A methionine on a short helix, next to a set of exposed strands, is the landmark of this binding site. It belongs to the target, a DUF6522 family protein from Roseobacteraceae, and the binder is a nanobody. Every structure here is computed, and the effect of each substitution is inferred from the predicted interface rather than measured.

Target sequence: MKLSLANGQVTVDGADLAPLLAMEPDGLRRKMRDGDVRILSETGEGDDAGRQRVTFWTKQWRVRLTCDAEGVVVKQSRARIGP

Starting nanobody: EVQLQASGGGLVQAGGSLRLSCAASGRTDNIYAMAWFRQAPGKEREFVTAIFWSTGKTSYTDSVKGRFTISRDNAKNTVYLEMNSLKPEDTAVYYCATDLAFYVGGNIVAPRNAYWGQGTQVTVSS

This is the structural model for those sequences.
Amino acid sequence: MKLSLANGQVTVDGADLAPLLAMEPDGLRRKMRDGDVRILSETGEGDDAGRQRVTFWTKQWRVRLTCDAEGVVVKQSRARIGP
Amino acid sequence: EVQLQASGGGLVQAGGSLRLSCAASGRTDNIYAMAWFRQAPGKEREFVTAIFWSTGKTSYTDSVKGRFTISRDNAKNTVYLEMNSLKPEDTAVYYCATDLAFYVGGNIVAPRNAYWGQGTQVTVSS
């Protein structure tokens, strides 16, 4: 998986993310519209300089993606946090 | 660019109440949702609550449901967090943020840094 890090923005392909949150892309779109997906985007500091981390929460899942300066995901974690 | 000003923190006894404010200024025409996060010492920043700007729909983490209420004033581009029945476990630096992530053309697009306010300290003594 590769993220885009252009124009001061991080872009995640919805087709790549949706399965990680156990849903279809159209379901992800609706959940984001409805405020049911929380997002935190962070740039790395110190030893993590040059990395980007994006965390997604739904009621059921937390998905965390960490990428390098080219956008290549180097860490991926997924935790079930609800039914 | 959006600037966020969080205020209203302080020291309060357990069972007490506080009201936090977060005012947005700058390029506020793209605000989709505003949210509160908190970070206790030695812990990762965690989501607390959010409100969608256009619909007023709210979302709360389970540990604050029934105790915290988020509200908004669209005319002032300000959200409020009414915190009641405070517990020592609520002690943290509270941050407001704009949730400017969008689902556009099959993609999720977000700023590389979320737009964050400076934190406001909430301390709940027993």

Residues are numbered sequentially along each chain, without an antibody numbering scheme, and substitutions are always in the binder. In the starting model, the binder's long CDR3 loop forms backbone hydrogen bonds with target Gly8, Val10, Val12, Gly14 and Ser41, and rests side chains against that methionine, Met32. CDR2 meets the target around Asp34, Gly35 and Asp36.

Q: Binder Phe52 lies against target Gly35, and binder Asn113 hydrogen-bonds to target Thr43. What happens on changing phenylalanine 52 to tyrosine and asparagine 113 to leucine?

A: The design is a poorer predicted binder than the start, and the model cannot place it reliably. Leucine cannot make asparagine's side-chain hydrogen bond, which may matter, but the added hydroxyl at 52 could also be responsible.

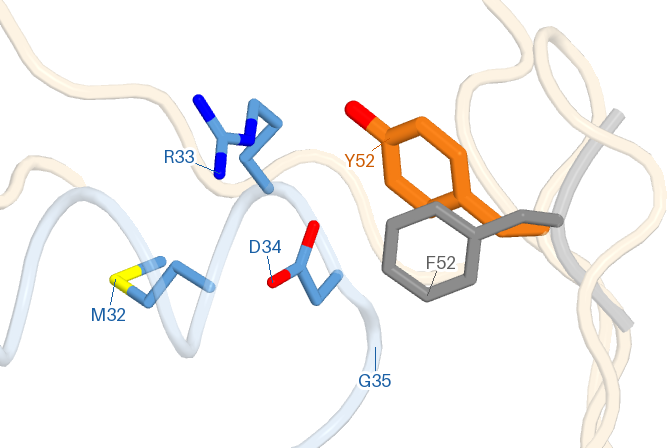
Phenylalanine 52 to tyrosine, overlaid on the earlier pose, with the old side chain gray, the new one orange and target Met32, Arg33, Asp34 and Gly35 blue. Here and below, any dashes link polar atoms that lie close in one sampled model; only those that persist from model to model count as bonds in the text.

Q: Binder Ile108 touches target Leu17 and Met32, while binder Ala110 pairs its backbone with target Val10. What if we change isoleucine 108 to phenylalanine, alanine 110 to leucine and, beside target Gly35, phenylalanine 52 to leucine?

A: Together they are predicted to destabilize the complex relative to the start. With no dependable structure, the loss cannot be traced to any one substitution.

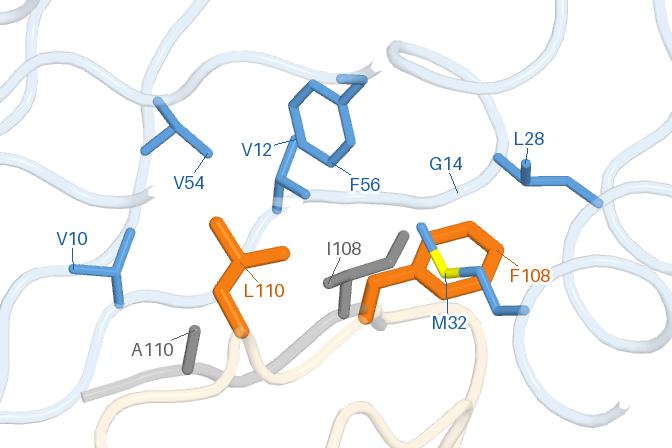
Isoleucine 108 to phenylalanine and alanine 110 to leucine, among target Val10, Val12, Met32 and Phe56.

Q: The methyl group of binder Ala101 sits against target Ile39. How does alanine 101 to phenylalanine fare?

A: It gives a poorer predicted binder than the start, with an uncertain position on the target. There may be too little room here for a ring.

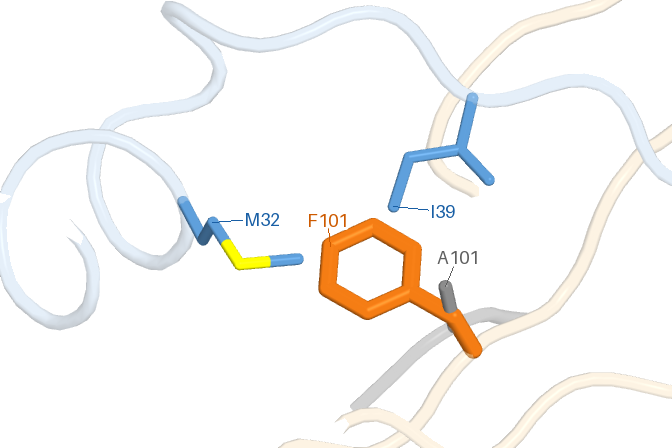
Alanine 101 to phenylalanine, beside target Met32 and Ile39.

Q: Binder Ser59 grazes target Arg38, and binder Tyr103 leans on target Leu28, Arg29 and Met32. What follows from serine 59 to alanine with tyrosine 103 to tryptophan?

A: Predicted stability is about the same, so the starting design stays. Trp103 keeps the helix contacts and adds target Gly14, but Ala59 makes no steady contact and binder Ile108 loses target Leu17. The gains and losses may cancel.

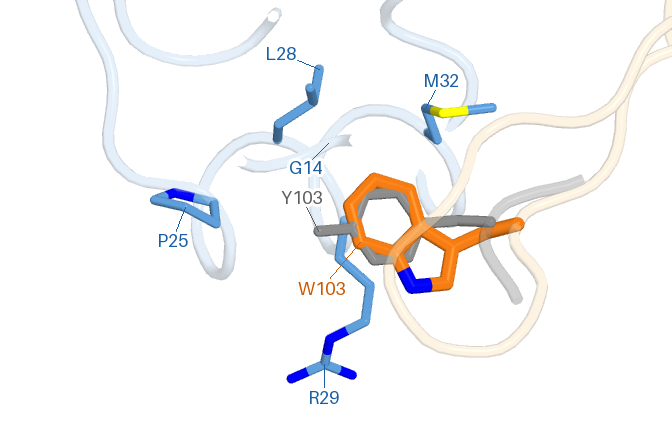
Tyrosine 103 to tryptophan, with target Gly14, Leu28, Arg29 and Met32.

Q: Back at the binder methyl group that meets target Ile39, what does alanine 101 to glutamine do?

A: It is predicted to destabilize the starting complex, and no clear binding geometry emerges. Since an aromatic and a flexible polar replacement both lose to alanine, size is the likely problem.

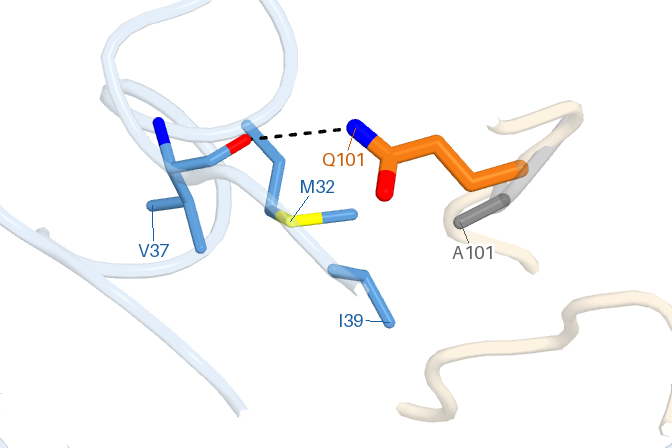
Alanine 101 to glutamine, near target Met32, Val37 and Ile39.

Q: The backbones of binder Ala110 and Pro111 bond to target Val10 and Ser41, and binder Arg112 engages target Leu5, Gly8, Gly9's neighbourhood and Gln52. What comes of alanine 110 to tyrosine, proline 111 to asparagine and arginine 112 to asparagine?

A: The result is a poorer predicted binder than the start, without a trustworthy structure. Losing proline's rigidity, shortening the arginine or adding bulk at 110 could each disturb this closely engaged stretch.

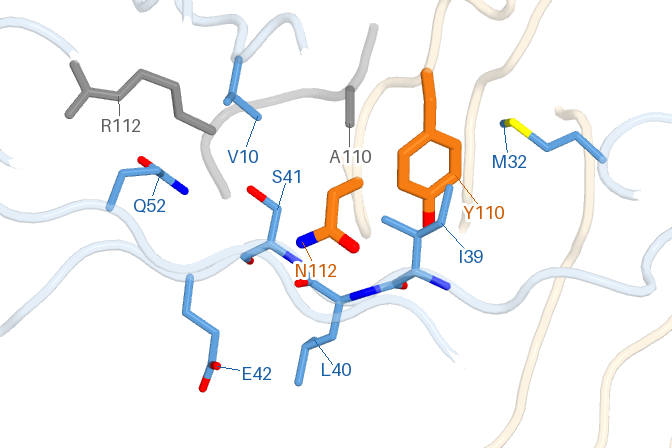
Arginine 112 to asparagine and alanine 110 to tyrosine, overlaid on the earlier pose, with target Val10, Ile39, Ser41 and Gln52.

Q: Binder Asn107 touches target Thr11, Ile108 reaches target Met32, and Arg112 hydrogen-bonds to target Gln52. What about asparagine 107 to leucine, isoleucine 108 to valine and arginine 112 to leucine?

A: This set is predicted to destabilize the complex, so the start is kept. The model offers no reliable contacts. Both designs that replace Arg112 lose ground, which suggests its long polar side chain is useful, though neither tests it alone.

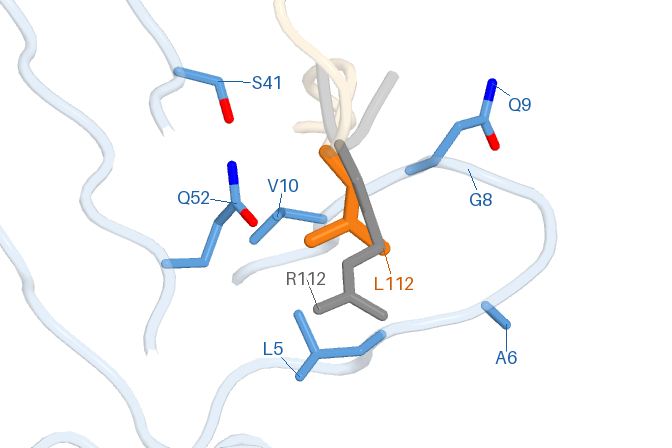
Arginine 112 to leucine, among target Leu5, Gly8, Gln9 and Gln52.

Q: Binder Phe52 covers target Gly35, and binder Ala114 pairs its backbone with target Ser41. How do phenylalanine 52 to leucine and alanine 114 to lysine fare?

A: They make a poorer predicted binder than the start. Its placement is too uncertain for contacts to explain why.

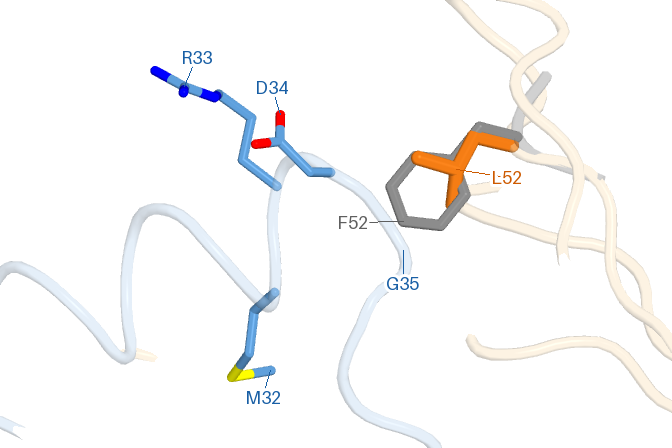
Phenylalanine 52 to leucine, overlaid on the earlier pose, near target Arg33, Asp34 and Gly35.

Q: Binder Gly106 and Ala110 hold target Gly14 and Val10 through backbone hydrogen bonds alone. What is the effect of glycine 106 to asparagine with alanine 110 to leucine?

A: The pair is predicted to stabilize the complex, and this becomes the best design so far. Both backbone bonds survive. Asn106 adds a hydrogen bond to target Arg29, while Leu110 reaches target Ile39, Ser41 and Val54. Leucine plausibly covers a largely hydrophobic patch that alanine leaves open, but either substitution could supply the gain.

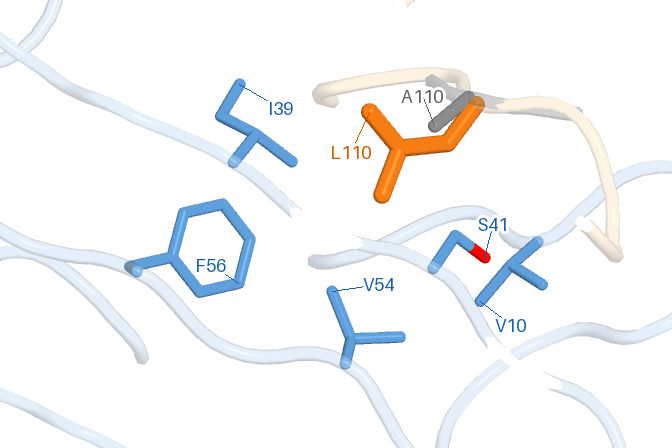
Alanine 110 to leucine, with target Val10, Ile39, Ser41 and Val54.

Q: Binder Ala33, in CDR1, has no steady contact with the target. What does alanine 33 to glutamine do?

A: It yields a far better predicted binder and is carried forward. Gln33 hydrogen-bonds to the backbone of target Ile39, probably because its amide spans a gap that alanine cannot. Binder Tyr32 also gains contact with target Val37, and binder Asp99 bonds to target Ser41, so some benefit may come from neighbours settling differently.

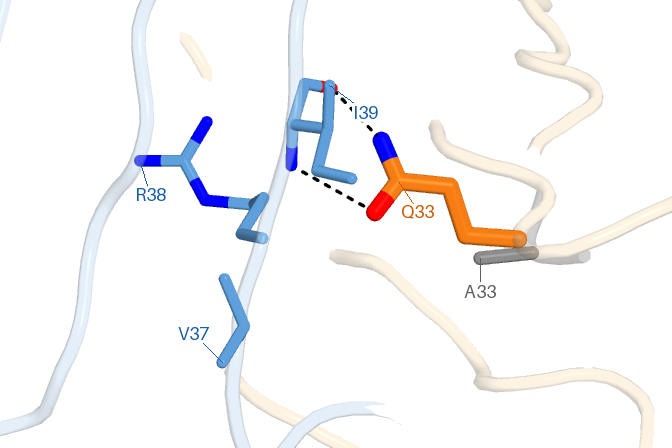
Alanine 33 to glutamine, beside target Val37, Arg38 and Ile39.

Q: Binder Leu100 and Val104 lack steady target contacts, whereas Leu110 nestles against target Val10, Ile39 and Val54. What happens with leucine 100 to alanine, valine 104 to arginine and leucine 110 to isoleucine?

A: Compared with the best design so far, this is a poorer predicted binder. Ala100 still has no steady contact, and Arg104 only brushes target Gln9. Ile110 keeps target Ile39 but trades packing against Val10 and Val54 for Phe56. Its branching may fit less well, or the other substitutions may alter the loop's shape.

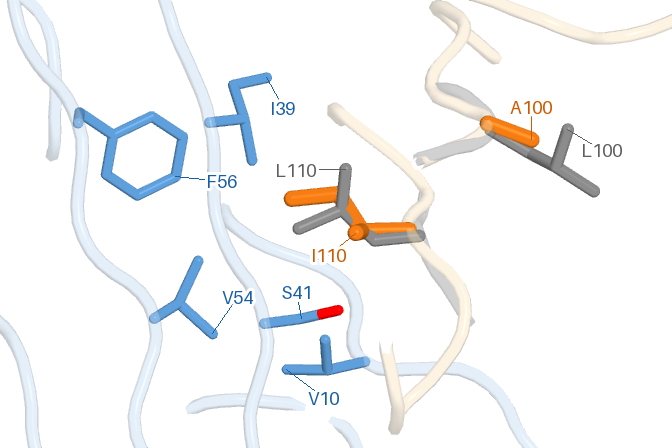
Leucine 110 to isoleucine and leucine 100 to alanine, with target Val10, Ile39, Val54 and Phe56.

Q: Binder Asn107 rests on target Thr11. What follows from asparagine 107 to aspartate?

A: Predicted binding is essentially unchanged, and asparagine stays. The similarly shaped Asp107 still touches target Thr11. Its negative charge lies near target Asp13, apparently at little net cost.

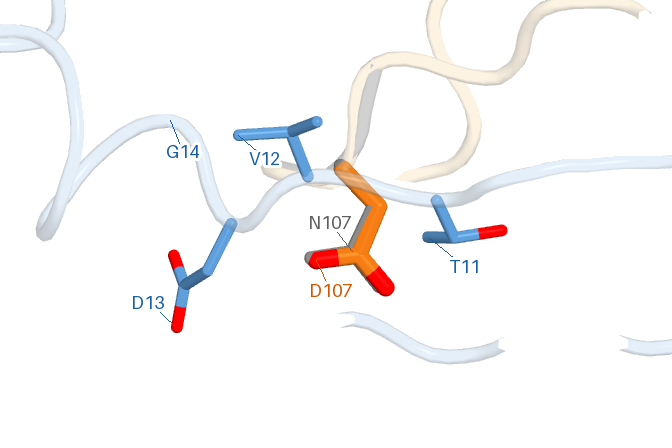
Asparagine 107 to aspartate, near target Thr11 and Asp13.

Q: Binder Thr55 touches target Asp34, and binder Ile108 lies against target Met32 while pairing with the backbone of target Val12. How do threonine 55 to asparagine and isoleucine 108 to glutamate fare?

A: They are predicted to destabilize the complex greatly and are dropped. No reliable structure results. Burying a carboxylate among hydrophobic side chains is costly, so Glu108 is the likelier cause, although Asn55 may contribute.

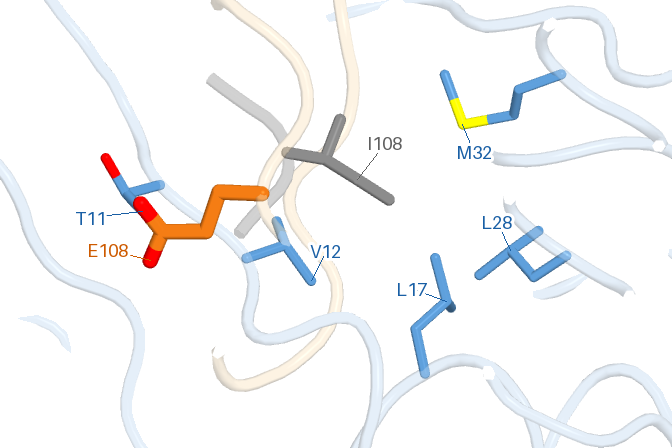
Isoleucine 108 to glutamate, overlaid on the earlier pose, among target Val12, Leu17, Leu28 and Met32.

Q: Binder Ala114 holds target Ser41 through its backbone. What does alanine 114 to arginine change?

A: Predicted stability hardly moves, so alanine is kept. Arg114 retains the backbone pairing and touches target Leu40, but binder Gln33 loses its bond to target Ile39, among other shifts. The position seems to have room for a long side chain without gaining from this one.

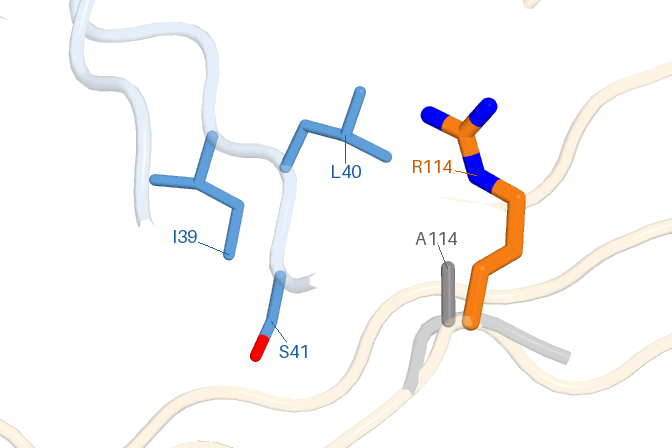
Alanine 114 to arginine, alongside target Ile39, Leu40 and Ser41.

Q: Binder Phe102 skims target Gln9, and binder Ile108 contacts target Met32. What comes of phenylalanine 102 to leucine with isoleucine 108 to tyrosine?

A: This is a better predicted binder and becomes the best design so far. Tyr108 keeps the backbone bond to target Val12, lies against target Gly14, Leu28 and Met32, and hydrogen-bonds to the backbone of target Arg29. A ring with a polar tip seems well suited to this spot. Leu102 makes no steady target contact, but an indirect contribution cannot be excluded.

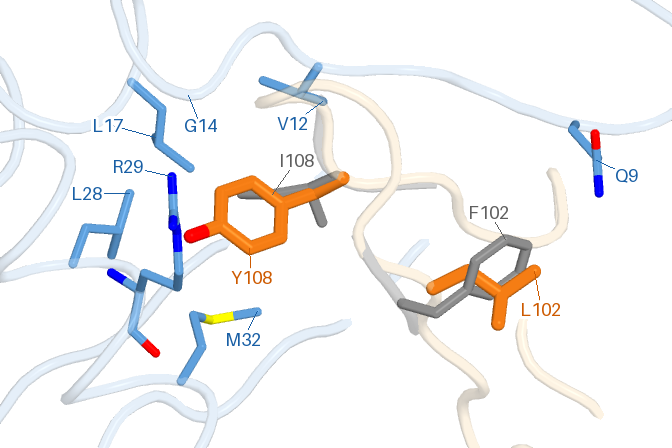
Isoleucine 108 to tyrosine and phenylalanine 102 to leucine, with target Gln9, Gly14, Leu28, Arg29 and Met32.

Q: Binder Tyr108 now bridges target Val12 and the helix, and binder Leu110 sits against target Val10. What if we change tyrosine 108 to leucine and leucine 110 to histidine?

A: A large destabilization is predicted, and neither substitution is kept. Leu108 touches target Met32, Ile39 and Phe56 but lacks the bond to target Arg29, while His110 meets target Val10 and Val54. Both backbone pairings persist, so the likely costs are the lost tyrosine contacts and a polar ring in hydrophobic surroundings.

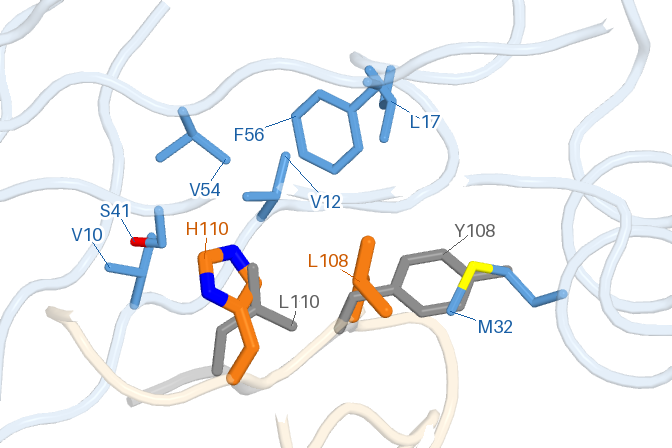
Tyrosine 108 to leucine and leucine 110 to histidine, among target Val10, Met32, Val54 and Phe56.

Q: Binder Phe52 now spans target Gly35, Val37 and Arg38, and binder Ala114 still bonds to target Ser41. What is the effect of phenylalanine 52 to leucine with alanine 114 to isoleucine?

A: The design is a far poorer predicted binder than the best so far, and cannot be placed with confidence. Every design that replaces Phe52 has lost ground, hinting that its plain, flat ring suits this target loop, though other substitutions accompany it each time.

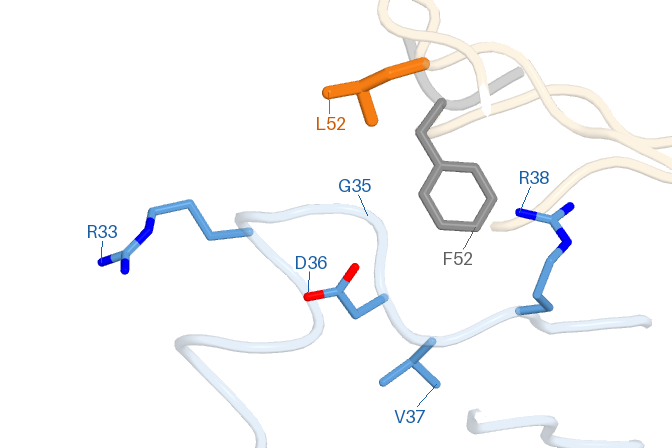
Phenylalanine 52 to leucine, beside target Gly35, Val37 and Arg38.

Q: Binder Thr55 touches target Asp34, Asp99 contacts target Ile39 and bonds to target Ser41, and Ala114 pairs with that same serine. What happens with threonine 55 to valine, aspartate 99 to threonine and alanine 114 to aspartate?

A: The combination is predicted to stabilize the complex, and all three are kept. Val55 still touches target Asp34, and Thr99 hydrogen-bonds to the backbone of target Ile39. Asp114 lies against target Leu40 and Ser41 and adds a side-chain bond to the serine's backbone. It may take over the former role of Asp99, leaving position 99 to bond further along the strand, but the individual effects are not separated.

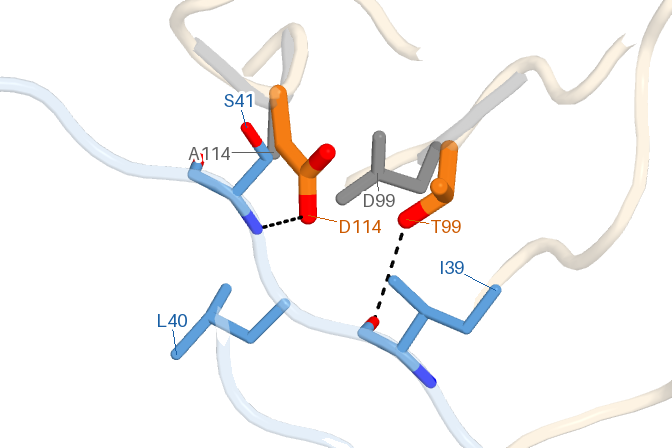
Alanine 114 to aspartate and aspartate 99 to threonine, along target Ile39, Leu40 and Ser41.

That design is the best overall, a far better predicted binder than the start, with a confidently modelled interface. It carries Gln33, Val55, Thr99, Leu102, Asn106, Tyr108, Leu110 and Asp114.

Final nanobody: EVQLQASGGGLVQAGGSLRLSCAASGRTDNIYQMAWFRQAPGKEREFVTAIFWSVGKTSYTDSVKGRFTISRDNAKNTVYLEMNSLKPEDTAVYYCATTLALYVGNNYVLPRNDYWGQGTQVTVSS

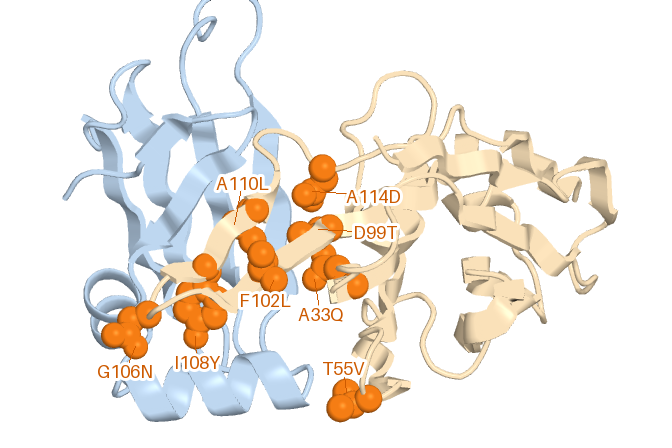
The whole final complex, with the target pale blue, the binder pale orange and side chains that differ from the start as orange spheres.

The predictions favor a binder whose CDR3 pairs its backbone with the target through positions 106, 108, 110, 112 and 114, with side chains that fit the surfaces alongside. At 108 they favor tyrosine, whose ring meets target Leu28 and Met32 and whose hydroxyl reaches the helix backbone. At 110 they favor leucine, against target Val10 and Ile39.

Along the target strand from Ile39 to Ser41, they favor polar side chains that can bond to its backbone: binder Gln33, Thr99 and Asp114. Gln33 has the firmest support, since it brings a large predicted gain alone, whereas the other retained substitutions arrive in groups.

The predictions also favor keeping binder position 101 small and, less certainly, retaining Phe52 over target Gly35 and Arg112 beside target Gln52. They argue against glutamate at 108 and histidine at 110, although neither is tested alone. An extra contact, as with Trp103 or Arg114, need not improve predicted binding when others are lost elsewhere.